# Side-chain swaps in a minibinder against a Thalassomonas phosphate-binding protein

The starting design was a helical minibinder of 82 residues, modelled against one helix and the adjoining loops of the phosphate ABC transporter substrate-binding protein from Thalassomonas.

Target sequence: MLTNSWSVMAEVAIIAHPSNENSPNKAQLIKIFLKKNKAFGDGSPAKPIYQKSGQDISKEFNAKVLHKSASQLKSYWTKLMFTGNGSAPKEVKGAGEVIELIANNPSFIGYIDASKVTGEVKVIAKF

Starting design: GFTLEDFRRFKRAVAEDDVEAAMRIMRENVGADEEDFRRLREYMEEFLKVKEEDEDNEENAEKLLRAFRRFYRALMKLIKNQ

This is the structural model for those sequences.
Amino acid sequence: MLTNSWSVMAEVAIIAHPSNENSPNKAQLIKIFLKKNKAFGDGSPAKPIYQKSGQDISKEFNAKVLHKSASQLKSYWTKLMFTGNGSAPKEVKGAGEVIELIANNPSFIGYIDASKVTGEVKVIAKF
Amino acid sequence: GFTLEDFRRFKRAVAEDDVEAAMRIMRENVGADEEDFRRLREYMEEFLKVKEEDEDNEENAEKLLRAFRRFYRALMKLIKNQ
């Protein structure tokens, strides 16, 4: 029996600082990651961290959470940066950097492959 | 020359789809020939038209990126020549 590798999809974990007691639903998470909301439900700052485009986890997050292709997301940031009120979010190379930033700043929220979660961060949602 | 304040005013005019105001700001603050101003206007209008298309369409997203690249390149040529 051969297991088809495409049927084992990476689970995306949305992670935040362990002190974060917010429970955003998917719609609220989308607004935070698109910088349409700059705060969590409790009013504290929410600053999204992305991983660099082209990685499998970035593609999974974009598809499962944002429902946008890489081009659609880049188009959104281009439009926001030039004609709107904002800047593109912070991008990092991998899960280790996301975890490090989140562990050191309660305002950050990010995504990683669920298999890479450590005790340094809190999982607030999975997709 | 073309100051940071002029650039902010230009971006606001573009954000409001006000091509005439955007071009006025450029003409008042940038020394360039009419061909360069005409090209900037052409690419700005294309960008503004494309940005109104459905964002959920992959082809429209790619079209916007191409239009923006042409527009931004023309803008930077004018500003850097000051």

The binder's helix 4 ran along the target helix, from polar contacts with target Ser69 and Ser71 to a cluster of aromatic rings around target Phe82. Binder helices 1 and 3 met the target at Phe82 and Thr83, and the loop before helix 4 reached target Gln72 and Lys79.

All structures here were predicted, and every verdict on binding was computed from them, not measured. Each round changed the parent sequence, meaning the best design up to that point.

## Round 1: Asp56→Glu

Asp56, in the binder's loop, made a backbone hydrogen bond to target Gln72. Swapping it for glutamate left the prediction about level, and the parent sequence was kept. Glu56 preserved that bond and added a salt bridge to target Lys68, while binder Lys51 settled against target Lys79. An exposed ion pair may gain little over contact with water.

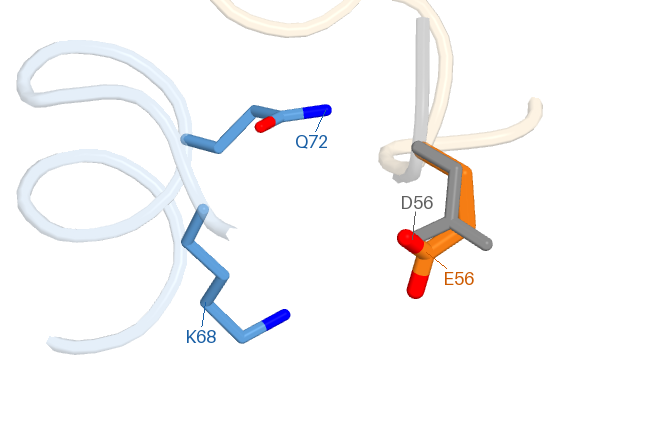
Asp56→Glu beside target Lys68 and Gln72, with the old side chain gray, the new one orange and target residues blue. In every panel, a dashed line is a polar contact in that particular model; the text follows the consensus of the predictions, so the two can differ.

## Round 2: Leu65→Phe

Leu65 of helix 4 lay against target Lys74 and Ser75. Phenylalanine came out behind in the prediction and was dropped. The binder could no longer be placed reliably, perhaps because a rigid ring fitted this spot less well than leucine.

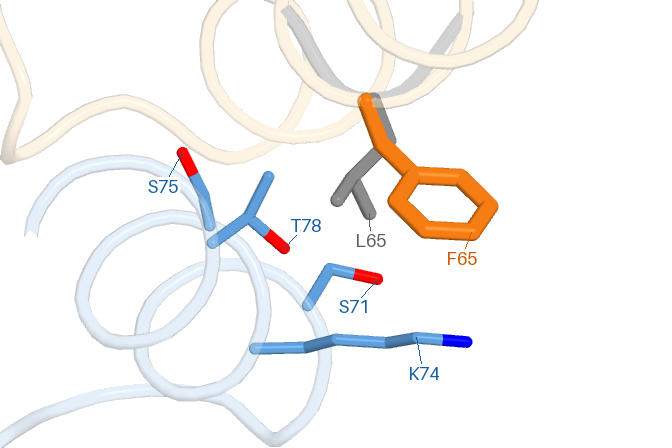
Leu65→Phe, overlaid on the parent's pose, with target Ser71, Lys74, Ser75 and Thr78.

## Round 3: Asn57→Leu

The binder's loop residue Asn57 only grazed target Gln72. Leucine was predicted to destabilize the complex greatly, and the parent sequence stood. No dependable binding position emerged. So faint a contact does not explain the loss, though asparagine may have helped shape the turn into helix 4.

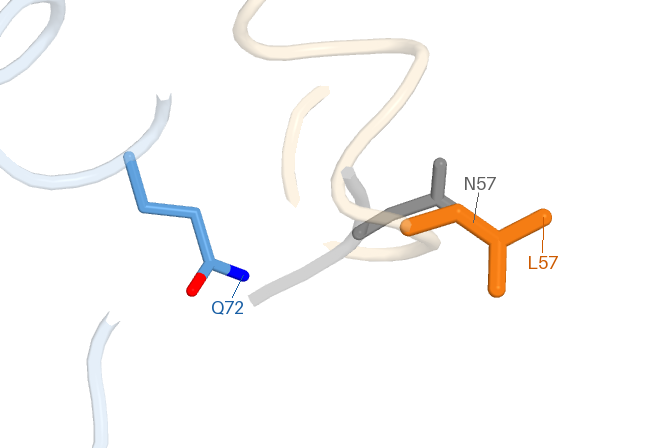
Asn57→Leu, overlaid on the parent's pose, near target Gln72.

## Round 4: Ala15→Leu

Ala15 in helix 1 rested on target Thr83. With leucine there, the modelled interface deteriorated sharply, so alanine stayed. The binder's placement became uncertain, suggesting that a space suited to a methyl group could not take a larger, branched side chain.

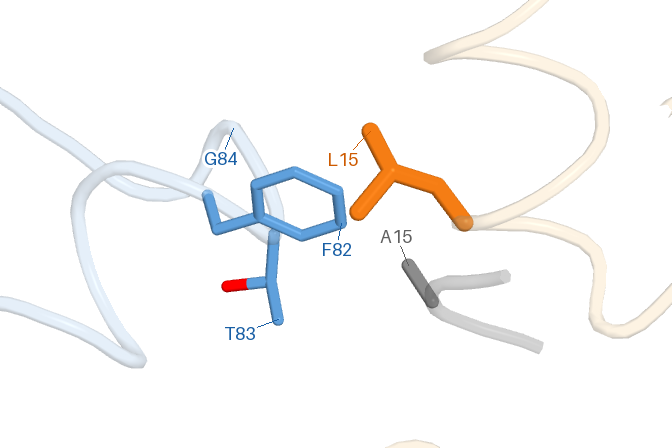
Ala15→Leu with target Phe82, Thr83 and Gly84.

## Round 5: Ala61→Leu, Phe68→Tyr and Phe71→Tyr

On helix 4, Ala61 touched target Ser71 and Gln72, Phe68 touched target Thr78 and Phe82, and Phe71 also met Phe82. The triple swap came out far behind in the prediction and was discarded. It gave no trustworthy docking. Crowding at position 61 or new hydroxyls in a hydrophobic cluster could have been responsible, but the effects were not separated.

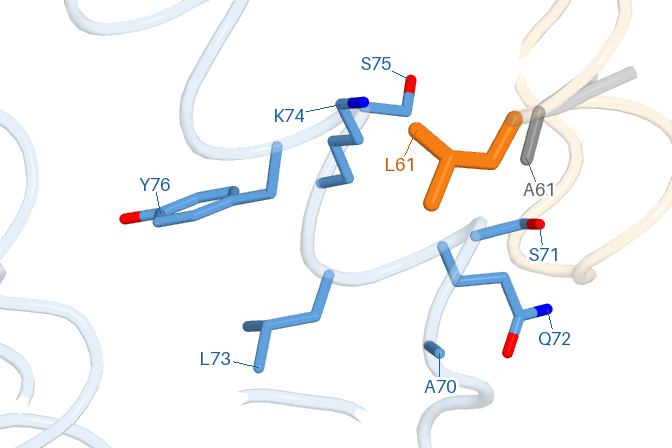
Ala61→Leu, overlaid on the parent's pose, with the target stretch from Ala70 to Tyr76.

## Round 6: Lys11→Ala

Lys11 of helix 1 leaned on target Phe82. Trimming it to alanine was predicted to destabilize the complex severely, and lysine was retained. The model found no convincing arrangement of the two proteins. Lysine's long hydrocarbon stem can cover an aromatic ring, which alanine was probably too short to reach.

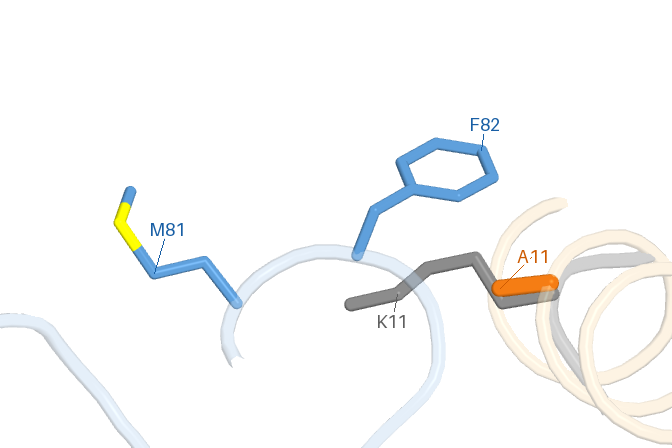
Lys11→Ala, overlaid on the parent's pose, with target Met81 and Phe82.

## Round 7: Glu58→Gln and Phe71→Lys

Glu58, early in helix 4, hydrogen-bonded to target Ser69 and Ser71, while binder Phe71 contacted target Phe82. The modelled interface deteriorated badly, and neither swap was kept. The binder's position was left in doubt. A neutral amide may have accepted the serines' hydrogen bonds less well, or lysine may have disrupted the aromatic cluster.

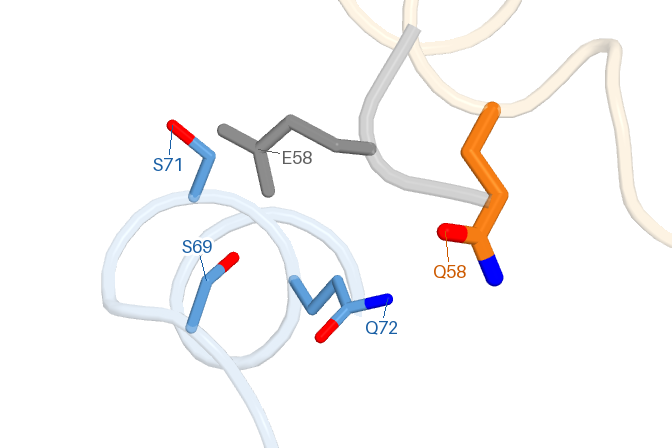
Glu58→Gln, overlaid on the parent's pose, with target Ser69, Ser71 and Gln72.

## Round 8: Glu52→Asp and Leu64→Phe

Glu52 in the binder's loop had no lasting contact with the target, and Leu64 in helix 4 touched target Ser75. This pair came out ahead in the prediction, and the variant became the parent sequence. Phe64 spread across target Ser75, Thr78 and Lys79, Asp52 brushed Lys79, and binder Ala15 lost its contact with target Thr83. The ring's wider coverage is a plausible cause, although neither swap was tested alone.

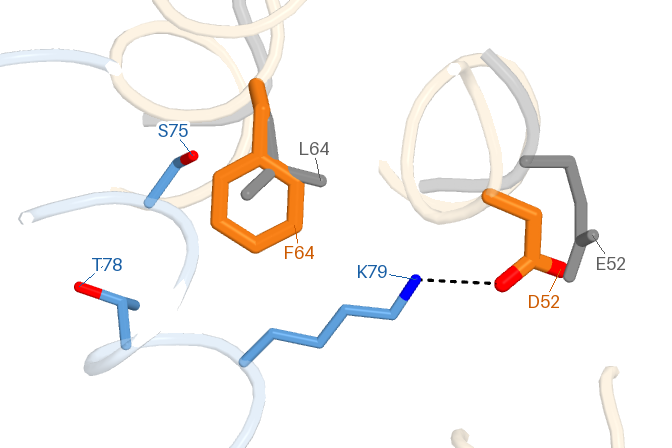
Leu64→Phe and Glu52→Asp with target Ser75, Thr78 and Lys79.

## Round 9: Tyr72→Arg

Tyr72 of helix 4 was one of the rings around target Phe82. Arginine was predicted to destabilize the complex and was not adopted. It found no regular partner on the target, though binder Ala15 regained target Thr83 and binder Phe47 reached Phe82. Those contacts apparently did not make up for the missing ring.

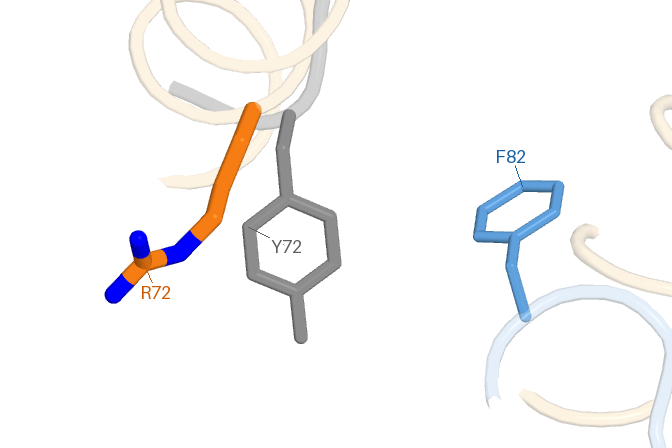
Tyr72→Arg beside target Phe82.

## Round 10: Phe7→Tyr, Glu42→Lys and Glu62→Lys

Neither Phe7 in helix 1 nor Glu42 in helix 3 consistently met the target, and Glu62 in helix 4 just reached target Ser71. The modelled interface improved, and all three swaps entered the parent sequence. Tyr7 lightly touched target Phe82, Lys42 remained without a steady partner, and Lys62 still skimmed Ser71. These marginal contacts do not explain the gain.

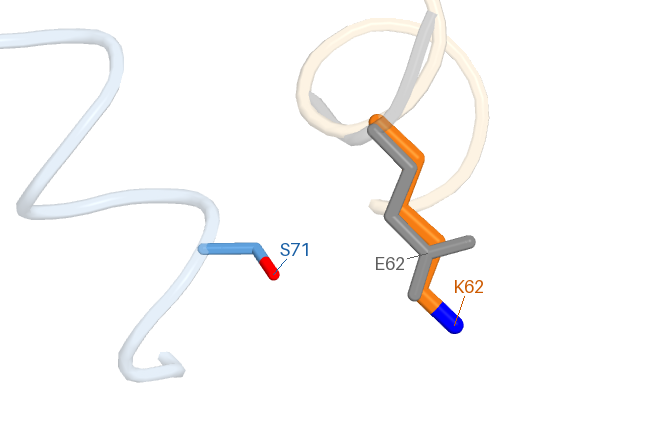
Glu62→Lys beside target Ser71.

## Round 11: Phe10→His

Phe10 in helix 1 made no persistent contact with the target. The histidine variant came out behind in the prediction and was set aside. His10 made none either, so the cause may lie within the binder, where a more polar ring could loosen the helical bundle.

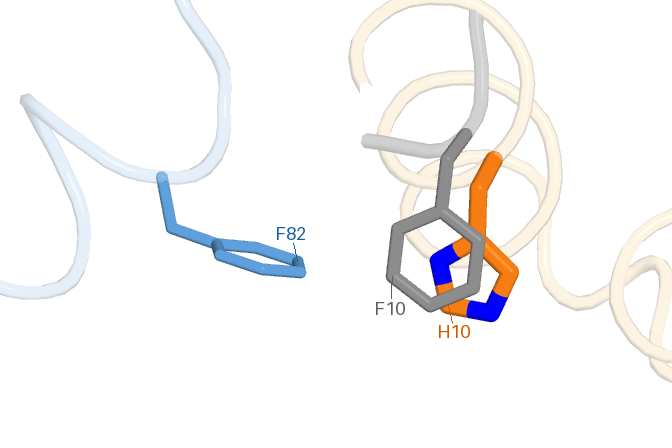
Phe10→His with target Phe82.

## Round 12: Asp56→Gln and Phe68→Ser

By now, binder Asp56 formed a salt bridge with target Lys68 alongside its backbone bond to target Gln72. Binder Phe68 still covered target Thr78 and Phe82. Together the swaps were predicted to destabilize the complex greatly, and both were dropped. No reliable binding mode remained. Losing the charge, the large ring or both could account for that.

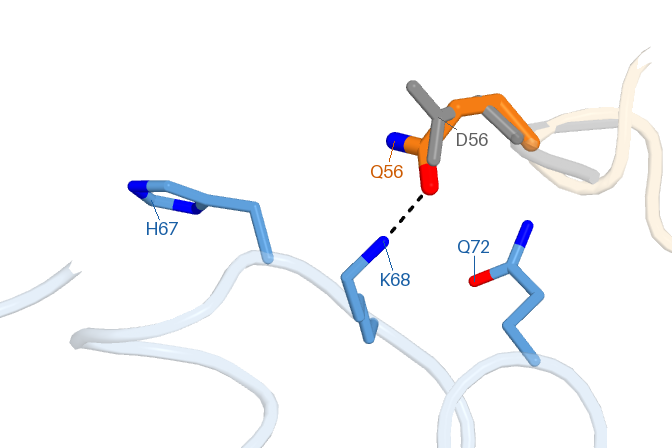
Asp56→Gln with target His67, Lys68 and Gln72.

## Round 13: Lys51→Glu and Phe64→Trp

Lys51 in the binder's loop made a backbone hydrogen bond to target Lys79, and binder Phe64 spanned target Ser75, Thr78 and Lys79. The modelled interface deteriorated, leaving the parent sequence as it was. Trp64 touched the same residues, but Glu51 hardly met Lys79, and binder Glu58 lost its hydrogen bond to target Ser69. Either the reversed charge or the bulkier ring may have nudged the binder out of position.

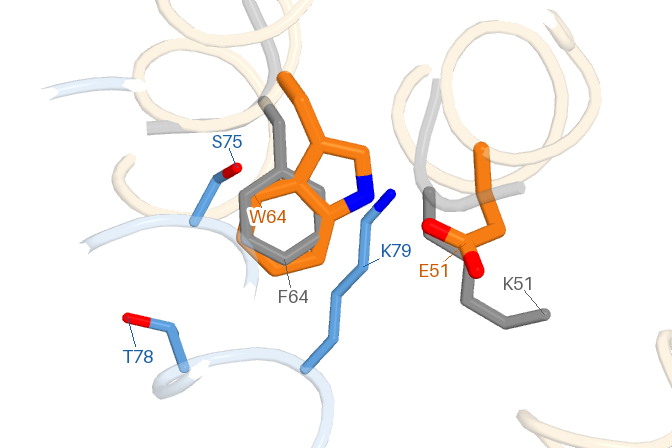
Phe64→Trp and Lys51→Glu with target Ser75, Thr78 and Lys79.

## Round 14: Arg39→Glu

Arg39 of helix 3 lay away from the target. Reversing its charge made no real difference to the prediction, and arginine stayed. Glu39 was also out of contact, which probably explains the indifference.

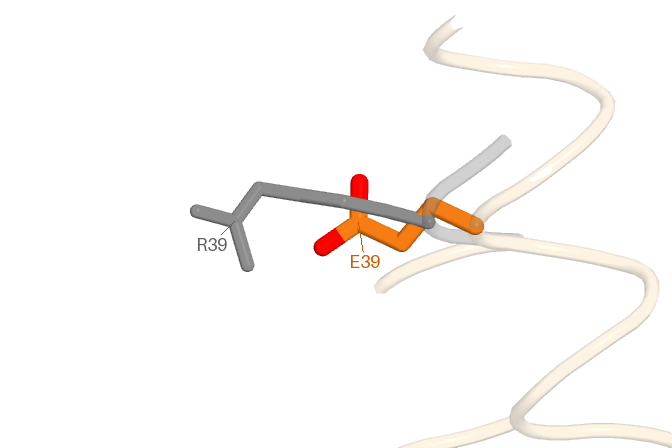
Arg39→Glu, with no target residue near enough to be drawn.

## Round 15: Ala61→Lys

Ala61 of helix 4 sat against target Ser71 and Gln72. Lysine came out far behind in the prediction and was rejected. As in round 5, which placed leucine here, the binder had no well-defined position. This single swap suggests that the helices approached too closely for a long side chain.

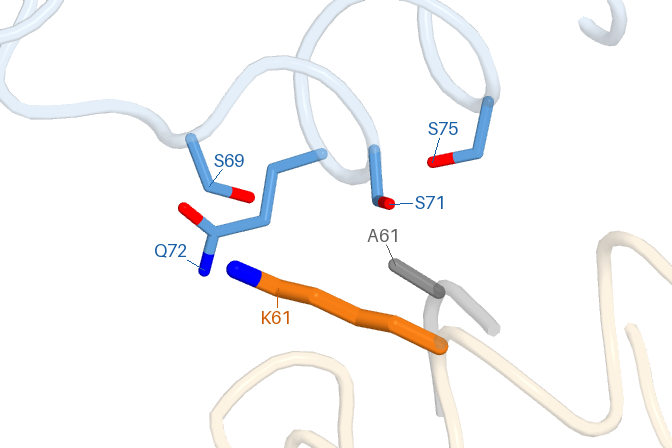
Ala61→Lys, overlaid on the parent's pose, with target Ser69, Ser71, Gln72 and Ser75.

## Round 16: Phe47→Tyr

Phe47 in helix 3 had originally touched target Thr83 but had no stable target contact in the current parent sequence. Tyrosine was predicted to stabilize the complex and was carried forward. Tyr47 grazed target Phe82, binder Lys11 gained a hydrogen bond to the Phe82 backbone, and binder Val14 lost contact with that residue. The added hydroxyl may have encouraged a better arrangement around the target ring.

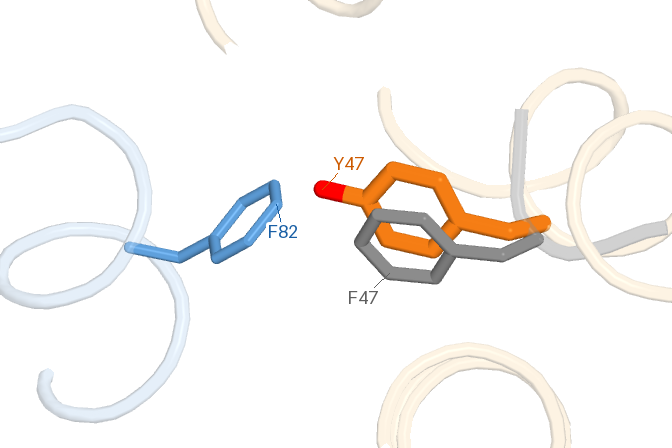
Phe47→Tyr beside target Phe82.

## Round 17: Phe68→Ile

Phe68 in helix 4 bridged target Thr78 and Phe82. With isoleucine, the modelled interface deteriorated steeply, so phenylalanine remained. Ile68 touched both residues and binder Tyr47 closed in on Phe82, but binder Lys11 no longer lay against it. Hydrophobicity alone seemed insufficient, and the size and flat face of the ring probably mattered.

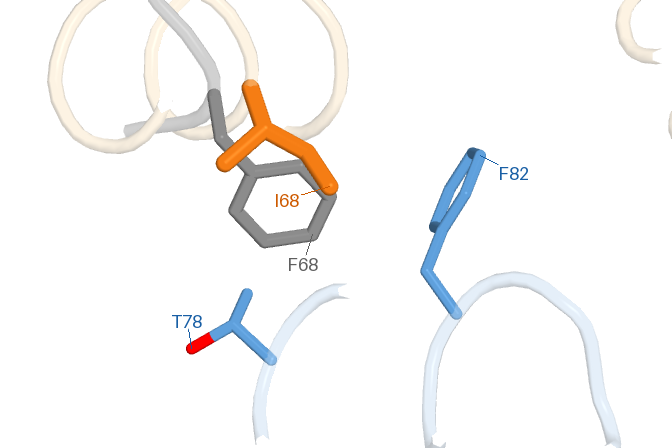
Phe68→Ile with target Thr78 and Phe82.

## Round 18: Glu55→Leu

Glu55 in the binder's loop formed a salt bridge with target Lys79. Leucine came out ahead in the prediction and joined the parent sequence. Leu55 nestled against target Ser75 and Lys79, while binder Asp52 took over the salt bridge. The binder thus appeared to gain nonpolar contact with the lysine while still pairing its charge.

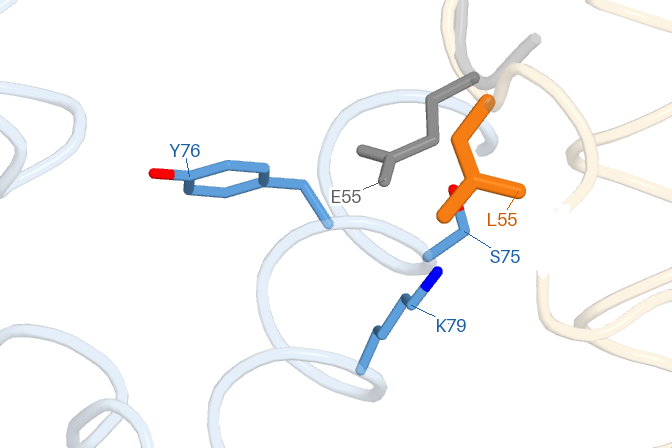
Glu55→Leu with target Ser75, Tyr76 and Lys79.

## Round 19: Phe71→Asn

Phe71 of helix 4 pressed against target Phe82. Asparagine was predicted to destabilize the complex heavily and was not kept. The binder could not be docked with any certainty, probably because a small polar amide left a gap in the aromatic cluster.

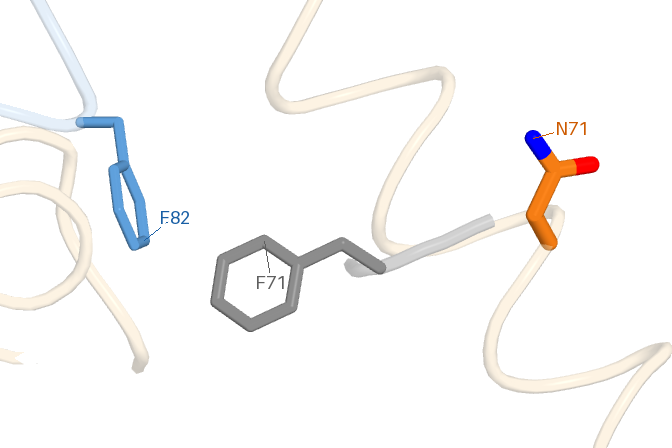
Phe71→Asn, overlaid on the parent's pose, beside target Phe82.

## The final design

The best design was the parent sequence from round 18: GFTLEDYRRFKRAVAEDDVEAAMRIMRENVGADEEDFRRLRKYMEEYLKVKDEDLDNEENAKKFLRAFRRFYRALMKLIKNQ

It carried Phe7→Tyr, Glu42→Lys, Phe47→Tyr, Glu52→Asp, Glu55→Leu, Glu62→Lys and Leu64→Phe. It came out far ahead of the starting design in the prediction, and its interface was modelled with confidence.

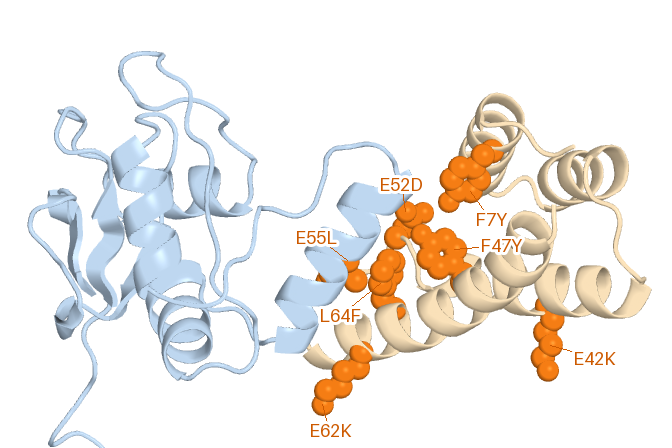
The final complex, with the target pale blue, the binder pale orange and side chains that differ from the start as orange spheres.

## What this target wants from a binder

The predictions favored enclosing target Phe82 with binder Phe68, Phe71, Tyr47 and the long side chain of Lys11. Along the target helix, they favored a small residue at binder position 61, leucine at 65, and a design with Phe64 lying across target Ser75, Thr78 and Lys79.

Target Lys79 was best served by mixed chemistry: nonpolar contact from binder Leu55 and Phe64, a negative charge from Asp52 and a backbone hydrogen bond from Lys51. At the polar end, binder Asp56 paired with target Lys68 and Gln72, and binder Glu58 with target Ser69, although these acids were only ever neutralized alongside other swaps.

The predictions disfavored extra bulk at binder positions 15, 61 and 65, shortening Lys11, and nonaromatic replacements at 68, 71 and 72. They also penalized the swaps at binder Phe10 and Asn57, so a residue with little or no target contact was not necessarily free to change.